The target was a putative acetyltransferase from Bacteroidota.

Target sequence: MQGVIIQACTQIGKHCIVNTGASIDHECVIGDFVHISPKVTLCGNIHVGEGTWIGAGTVVIPGVKIGRWSIIGAGSVVDKDIPDGVLALGNRCRIIKSLE

Starting antibody Fv, with heavy (H:) and light (L:) chains each numbered sequentially: VH: QVQLQESGPGLVKPSETLSLTCTVSGGSISIGPYFWGWIRQPPGKGLEWIGSILFGVMTFYNPSLKSRVTISVDTSKNQFSLKMNSMTAADTAVYYCAREKIIYDKSGNKKLILYIDYWGQGTLVTVSS VL: QSALTQPPSVSGAPGQRVAISCTGSSANIGEYSSVHWYQQLPRTAPKLLIYGNNKRPSGVPDRFSGSQSGTSASLVITGLQPEDEADYFCQSTDYSKRQRVFGTGTKVTVL

The predicted pose of the binder on its target:
């Protein structure tokens, strides 16, 4: 995992992938089985639920909580909480479809 | 309603690159939550996953093939493609394109379920001099 | 490459019950990964038979059923019919590698 930066007080669950150039700021909580794609930026105090996939180049604004088993499209700007089990994408990121 | 049709050459020389295209009708490949994938089956043998792409999100490849495989999408033609470099006789197989459905199963285990809901008809690719 | 283990063949007379096992590991069958089943009739493409361990898509007869326990899964065919003679493949996802993994395949022969 080249160029990955993980700041203090951040917790990362089991079986996560934190890919090339990803940046995870202070006090993030990342669940098990999360996929952080290349060049993703998680600003401070981000929560990402178990199993969620975050597409390349996504930026998550401080304090956002992303649910479990969701899929965030590449290049998104996530400025609101994302519920469990959805596909969300865009700048600004919005729910496109429920995965249920 | 969704239909998948493979197209491409049936014969490839050793060391050359295989190029296959899958045309999707009855649905758009640019919208999730579907992976679009390639699977192969050597004659008389089992199924081997090659790779799958979720457009605008991510691509996954079989680790044993990753160094020589590329999957790509052409949204204007509603097609996705497989390129596999450095073909050998061991790569002779029927190649299938497929759609994988993604479902969040909140009952029981509360996890994503990925399964193939549509297969193409398959195309035989023979690697021979 | 890892594969899910299936018996190479099973057989039964018409009307009988056959079961096909699918054995994996905690990485690819269990709490985090469901098992799916595909039927491949001779010289045809596979088609979906069971998904999510035990769910039957529309158009699949109820004599086909699936289950999962521990690191194993089972496909059961009751009331075996001549048209059930086919190859059957299980499939799951290795969640640590995000890799789709097929079973070795089972040929069902109707006697």
């Amino acid at each position: 995992m080249q160029g990955v930066i993980i700041q203090a007080c951040t917790q990362i669950g089991k079986h996560c992938i934190v890919n090339t150039g990803a940046s995870i700021d202070h006090e993030c909580v990342i669940g098990d089985f999360v996929h952080i794609s290349p060049k993703v930026t998680l600003c401070g105090n981000i929560h990402v639920g178990e199993g969620t996939w975050i597409g390349a180049g996504t930026v998550v604004i401080p304090g956002v909580k992303i649910g479990r088993w969701s899929i965030i499209g590449a290049g998104s700007v996530v400025d609101k909480d994302i519920p469990d089990g959805v596909l969300a994408l865009g700048n600004r990121c919005r729910i496109i479809k429920s995965l249920e | 309603q969704v239909q998948l049709q493979e197209s491409g050459p049936g014969l490839v020389k050793p060391s050359e690159t295989l190029s296959l295209t899958c045309t999707v009708s009855g649905g758009s490949i640019s919208i999730g939550p579907y992976f679009w994938g390639w699977i192969r089956q050597p004659p008389g043998k089992g199924l081997e996953w090659i790779g799958s792409i979720l457009f605008g999100v991510m691509t996954f490849y079989n680790p044993s093939l990753k160094s020589r495989v590329t999957i790509s999408v052409d949204t204007s033609k509603n097609q996705f493609s497989l390129k596999m470099n450095s073909m050998t006789a061991a790569d002779t197989a029927v190649y299938y394109c497929a759609r994988e459905k993604i479902i969040y199963d909140k009952s029981g285990n509360k996890k994503l379920i990925l399964y193939i809901d549509y297969w193409g008809q398959g195309t035989l690719v023979t690697v021979s001099s | 490459q890892s594969a899910l283990t299936q018996p190479p063949s099973v057989s039964g007379a018409p009307g009988q019950r056959v079961a096909i096992s699918c054995t994996g590991s905690s990485a690819n069958i269990g709490e985090y990964s469901s098992v799916h089943w595909y039927q491949q009739l001779p010289r045809t493409a596979p088609k979906l038979l069971i998904y999510g361990n035990n769910k039957r898509p529309s158009g699949v007869p109820d004599r086909f059923s699936g289950s999962q326990s521990g690191t194993s899964a089972s496909l059961v065919i009751t009331g075996l019919q001549p048209e059930d003679e086919a190859d059957y493949f299980c499939q799951s996802t290795d969640y640590s590698k995000r890799q789709r993994v097929f079973g070795t395949g089972t040929k069902v022969t109707v006697l």

All structures and effects on binding were computed rather than measured, with each outcome reflecting how a predictive model judged the interface.

The first candidate changed K to E at position L:97, where the lysine had no consistent contact with the target. The predicted result was unaffected binding. The glutamate found no partner either, which probably explained why reversing the charge mattered so little. The starting design remained the baseline.

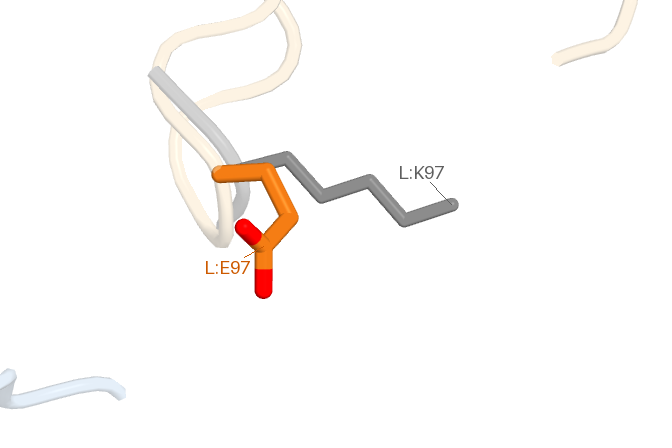
K to E at L:97, with the old side chain gray and the new one orange; target residues, blue in close-ups, were too distant to draw. Only one of the repeated predictions is pictured each time, with dashes for its possible hydrogen bonds; the discussion ignores those that don't recur across predictions.

The second candidate changed I to M at position H:102, in CDR-H3, where the isoleucine rested against target I71. With methionine, the binder's modelled hold loosened greatly. The complex could not be placed reliably, so new contacts were unknown. A compact, branched side chain may have suited this hydrophobic spot better than a flexible one.

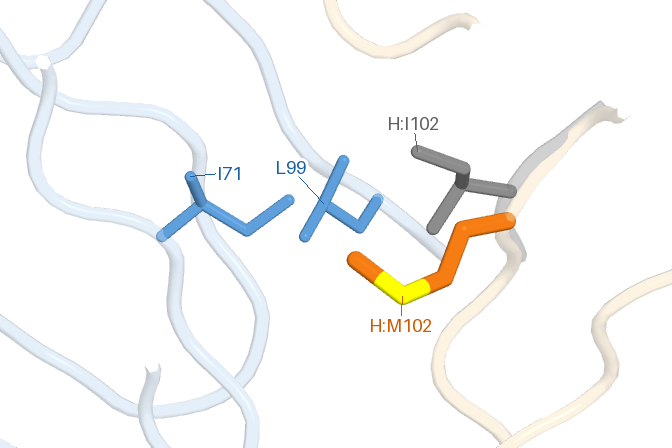
I to M at H:102, with target I71 and L99.

Next came Y to K at position H:104. The tyrosine lay against target W69, G85, L99 and E100 and shared a backbone hydrogen bond with L99. The predicted interaction suffered, and no dependable arrangement emerged. Although lysine offered the same backbone groups, it presumably could not replace the broad packing surface of the ring.

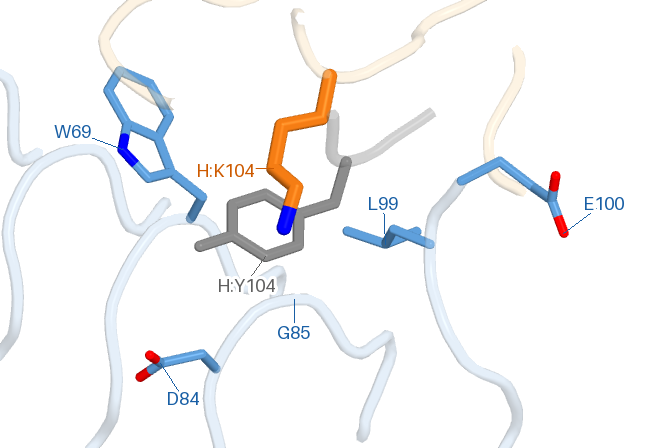
Y to K at H:104, with target W69, D84, G85, L99 and E100.

The fourth candidate combined L to Y at position H:112 with Y to E at position L:32. The leucine contacted target W53, W69, I71 and L99, and the tyrosine met target F33. When these changes were introduced, computed binding declined sharply, leaving the geometry uncertain. Crowding at H:112 or lost aromatic packing at L:32 could have been responsible.

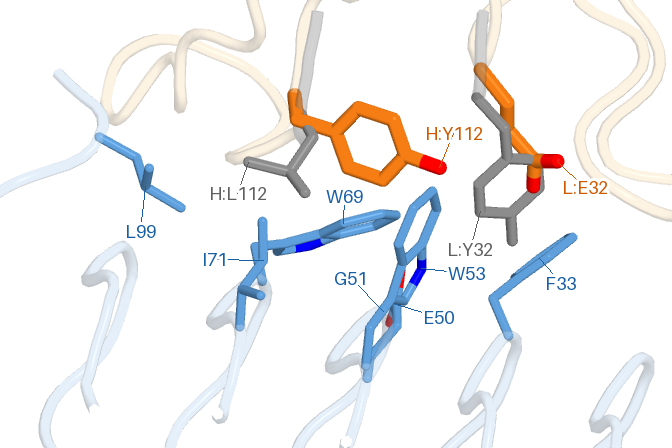
L to Y at H:112 and Y to E at L:32, with target F33, W53, W69 and I71.

The fifth candidate repeated L to Y at position H:112, amid the same hydrophobic cluster, alongside Y to L at position L:32, beside target F33. This variant was expected to bind far less tightly than the baseline, and its placement was again unreliable. A nonpolar residue at L:32 brought no rescue, casting suspicion on the bulkier H:Y112, although both candidates had also lost the L:32 ring.

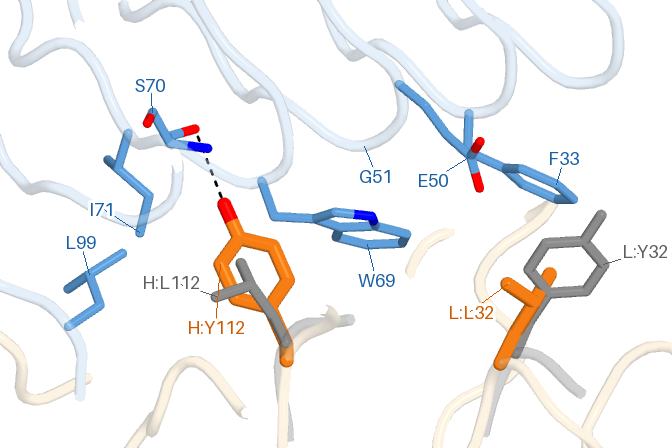
L to Y at H:112 and Y to L at L:32, with target F33, W69, I71 and L99.

The sixth candidate paired V to I at position H:57 with S to Y at position L:96. The valine leaned on target I71, while the serine only grazed target H15. In short, the variant was predicted to bind much worse. No trustworthy contacts could be read, but both side chains had grown, and either might have lacked room.

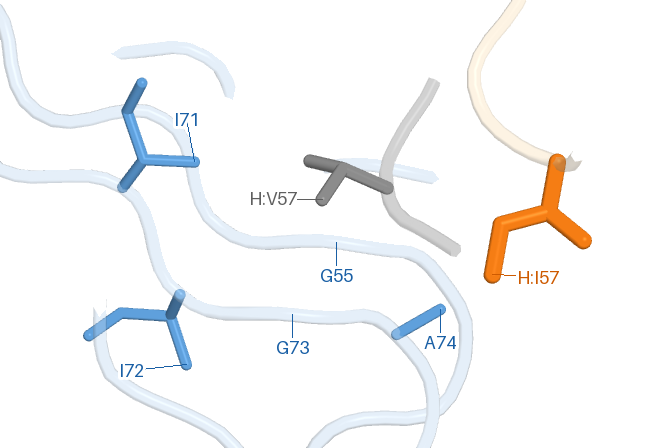
V to I at H:57, superimposed on the baseline complex, with target G55, I71, G73 and A74.

The seventh candidate changed R to P at position L:98, in CDR-L3. The arginine hydrogen-bonded to the backbone of target H15 and F33 and touched target I17. The computed verdict was improved binding. Proline settled against target W53, and the nearby L:S96 now packed against target H15 and F33. Because proline restricts the backbone, it may have favored a loop shape whose packing outweighed the lost hydrogen bonds. This candidate became the baseline.

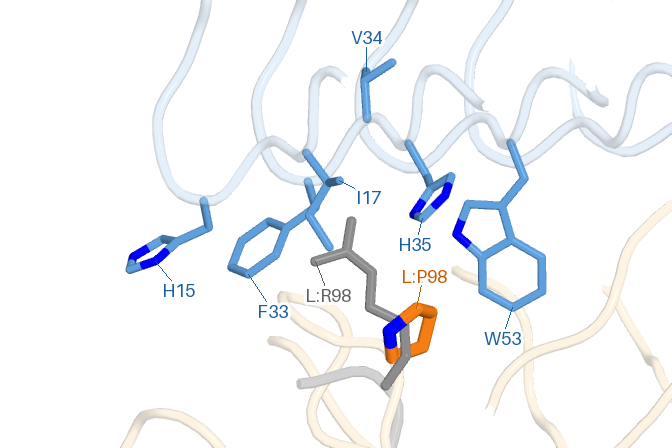
R to P at L:98, with target H15, I17, F33 and W53.

The eighth candidate altered CDR-H1 with G to N at position H:32 and P to V at position H:33. The glycine brushed target K97, and the proline contacted target K97 and L99. With both changes, the predicted hold was essentially unchanged. Asparagine made no lasting contact and valine kept only target K97, suggesting a tolerant edge of the interface. Neither change was retained.

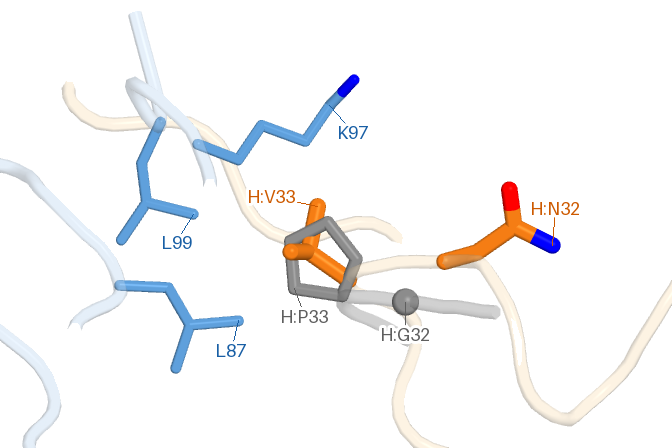
P to V at H:33 and G to N at H:32, with target L87, K97 and L99.

The ninth candidate carried F to Y at position H:55, K to R at position H:111 and Y to F at position L:95. H:F55 had no regular partner, H:K111 lay on target W69, and L:Y95 touched target F33 and W69. The modelled interaction benefited. H:Y55 remained unengaged and H:R111 kept its predecessor's contact, while L:F95 met target W53 and W69. A ring without a hydroxyl may have fitted these tryptophans better, but no change was tested alone. All three entered the baseline.

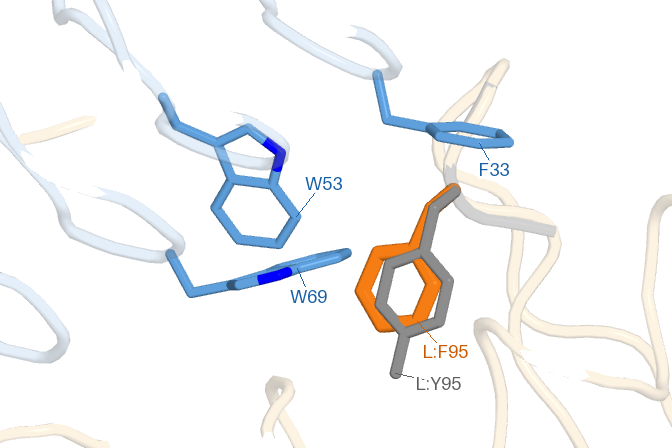
Y to F at L:95, with target F33, W53 and W69.

The tenth candidate joined F to Y at position H:60 with R to M at position H:111. The phenylalanine sat against target H35 and W53, and the arginine against target W69. On introducing the pair, predicted binding declined. Tyrosine still touched target W53 and now hydrogen-bonded to H35, while methionine retained target W69. The new bond perhaps failed to repay the cost of stripping water from a hydroxyl, or arginine may have been the better partner for an indole ring.

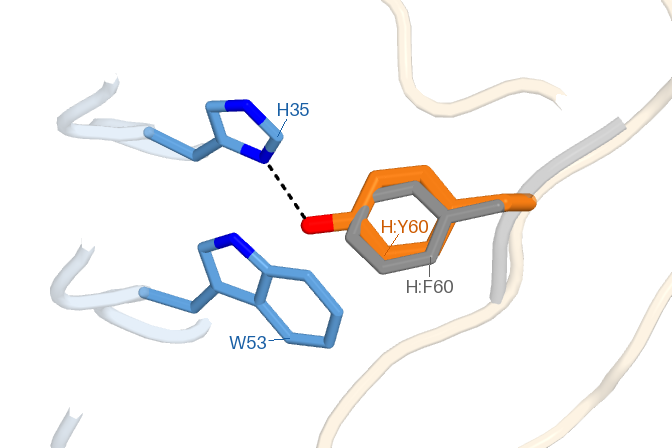
F to Y at H:60, with target H35 and W53.

A single change followed, F to L at position H:60, replacing the ring beside target H35 and W53. This variant was expected to bind less tightly than the baseline. Leucine reached target W53 but not H35, suggesting that the breadth of an aromatic ring was needed to span both.

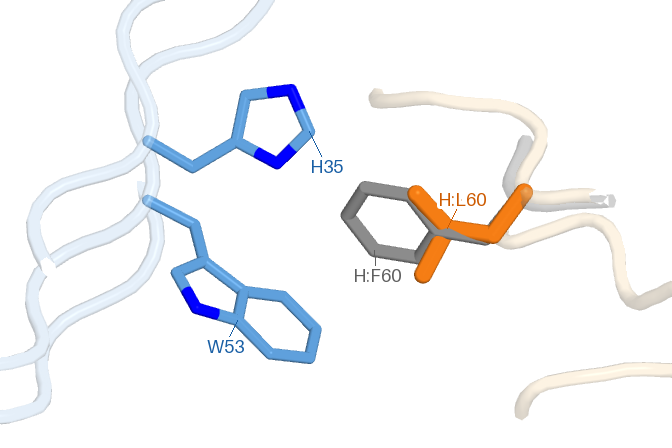
F to L at H:60, with target H35 and W53.

The twelfth candidate combined V to I at position H:57, L to H at position H:112 and K to F at position L:97. In the baseline, the valine contacted target G73, the leucine met target W53 and W69, and the lysine skimmed target I17. Overall, the variant was computed to bind much worse. H:I57 added target I71, and L:F97 lightly touched target I17 and H35. H:H112 packed against target W69 and I71 and hydrogen-bonded to the W69 backbone, but left W53, which H:I102 picked up. A polar ring in this hydrophobic cluster was one plausible cost, and added bulk at H:57 another.

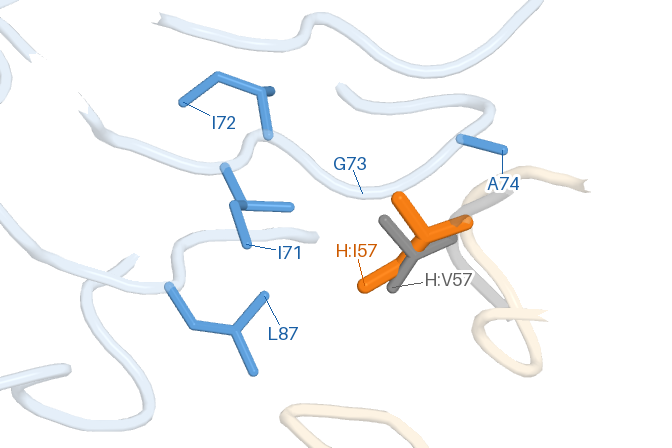
V to I at H:57, with target I71, G73, A74 and L87.

The next candidate carried Y to M at position H:104, R to L at position H:111 and S to N at position L:96. The tyrosine spanned target W69, D84, G85, L99 and E100, the arginine touched target W69, and the serine met target H15 and F33. The prediction was much poorer binding. Methionine kept the backbone bond to target L99 but lost D84, leucine disengaged, and asparagine hydrogen-bonded to target H15 while losing F33. Thinner packing across these sites probably outweighed the added bond.

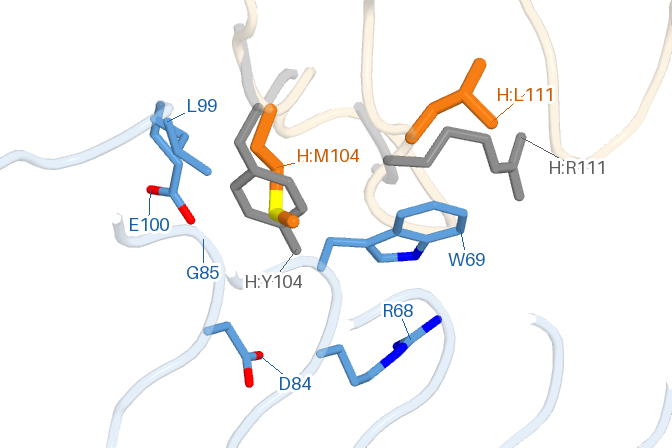
Y to M at H:104 and R to L at H:111, with target W69, D84, L99 and E100.

The fourteenth candidate brought together V to L at position H:57, F to I at position H:60 and R to S at position H:111. The valine had rested on target G73, the phenylalanine on H35 and W53, and the arginine on W69. With these changes, the modelled hold loosened. H:L57 and H:S111 kept their partners, but H:I60 had none. Elsewhere, H:L114 reached target W53 and L:Y32 hydrogen-bonded to target E50. Loss of the H:60 ring likely contributed, in keeping with the earlier leucine variant there.

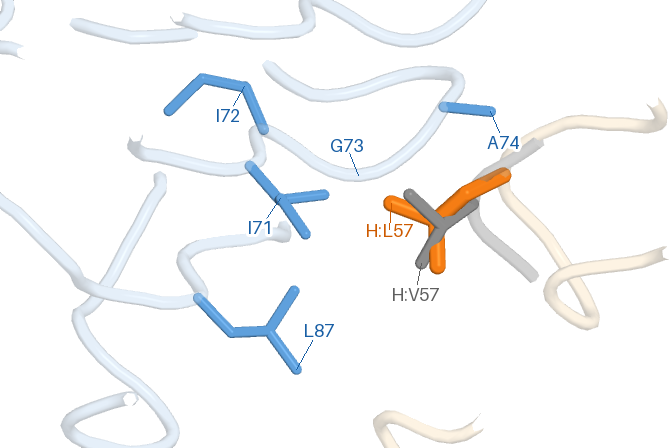
V to L at H:57, with target I71, G73, A74 and L87.

The fifteenth candidate paired V to A at position H:57, where valine touched target G73, with I to F at position H:116, where isoleucine had no stable contact. The predicted interaction benefited. Alanine lightly brushed target G55, A56, I71, G73 and A74, H:F116 stayed unengaged, and H:L114 gained contact with target W53. A small side chain may have sat more easily on this glycine- and alanine-rich surface, or phenylalanine may have supported CDR-H3 from within. Both changes joined the baseline.

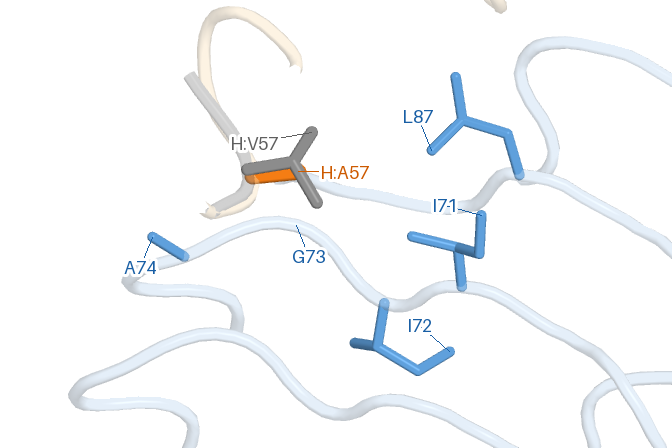
V to A at H:57, with target I71, G73, A74 and L87.

The sixteenth candidate combined Y to T at position H:104, F to P at position L:95 and S to I at position L:96. The tyrosine covered its broad patch around target L99, the phenylalanine now touched target F33, W53 and W69, and the serine met target H15 and F33. Once these were introduced, computed binding fell steeply. Threonine retained only target L99, backbone bond included, and proline only F33, while H:I102 lost target I71. L:I96 added target I17 and H:A57 gained a backbone bond to target A74, but these gains apparently could not offset the removal of two aromatic rings.

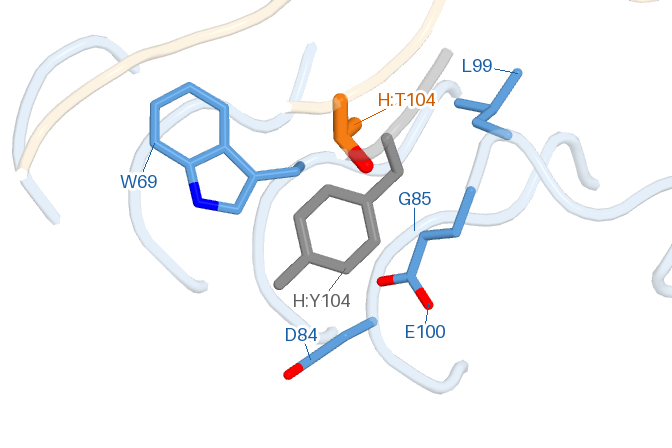
Y to T at H:104, with target W69, D84, G85, L99 and E100.

Another candidate changed A to R at position H:57 and R to F at position H:111. The alanine skimmed the surface around target G73, and the arginine lay on target W69. The variant was expected to bind far less tightly than the baseline. H:F111 kept target W69, while H:R57 contacted target G73 and L89 and made a backbone bond to A74. However, H:G56 lost its own bond to that residue, H:L54 left target I71, and H:L112 left target W53. The long arginine may have displaced its neighbors, though its effect was not isolated.

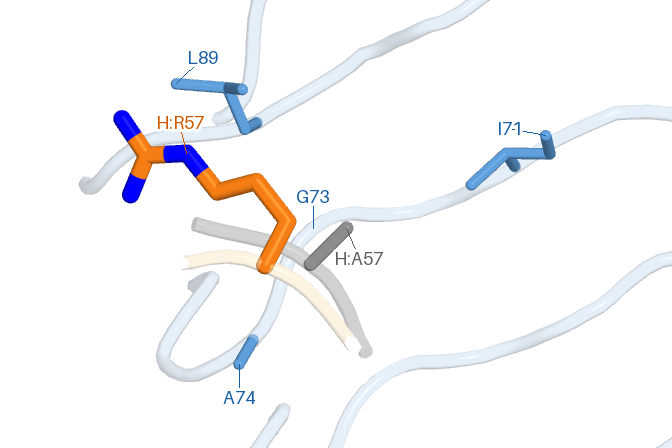
A to R at H:57, with target I71, G73, A74 and L89.

The eighteenth candidate paired L to F at position H:54 with Y to W at position L:32, replacing residues that touched target I71 and F33, respectively. In sum, it was predicted to bind worse. Both contacts persisted, with phenylalanine adding target L87 and tryptophan adding target E50, but H:M58 lost target I71. The larger rings may have disturbed nearby packing, although the contacts gave no clear explanation.

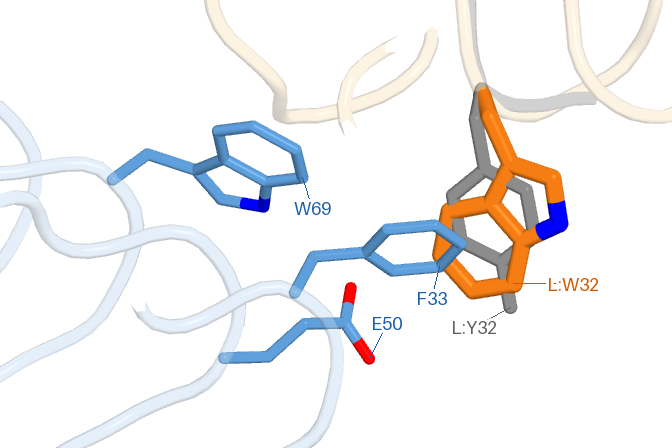
Y to W at L:32, with target F33, E50 and W69.

The best design overall was the fifteenth candidate, which had a confidently modelled interface and was predicted to bind far better than the starting antibody. It had acquired H:Y55, H:A57, H:R111, H:F116, L:F95 and L:P98.

Final sequence: VH: QVQLQESGPGLVKPSETLSLTCTVSGGSISIGPYFWGWIRQPPGKGLEWIGSILYGAMTFYNPSLKSRVTISVDTSKNQFSLKMNSMTAADTAVYYCAREKIIYDKSGNKRLILYFDYWGQGTLVTVSS VL: QSALTQPPSVSGAPGQRVAISCTGSSANIGEYSSVHWYQQLPRTAPKLLIYGNNKRPSGVPDRFSGSQSGTSASLVITGLQPEDEADYFCQSTDFSKPQRVFGTGTKVTVL

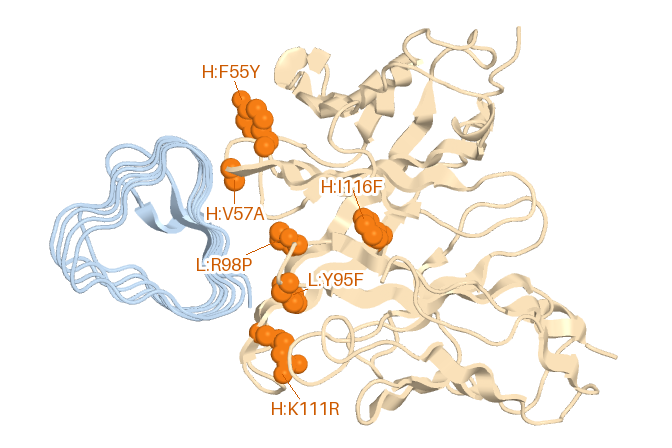
The final complex, with the target pale blue, the binder pale orange and side chains that differed from the start as orange spheres.

The predictions favored a binder that covered target F33, W53, W69, I71 and L99 with closely fitting, largely nonpolar side chains. Single changes gave the firmest support to branched isoleucine at H:102, aromatic rings at H:60 and H:104, and proline at L:98. Combined changes pointed more tentatively to leucine at H:112 and H:54, a small residue at H:57, phenylalanine at L:95, serine at L:96 and tyrosine at L:32. H:R111 lay against target W69, and backbone hydrogen bonds from H:G56, H:Y104 and H:K110 to target A74, L99 and W69 accompanied the packing.

The predictions disfavored candidates that removed interface rings, enlarged H:57 or put a bulky, more polar residue at H:112. Added hydrogen bonds and contacts did not rescue candidates that gave up established packing, so the favored course was to preserve the fit around the target's tryptophans and I71 before reaching for new partners.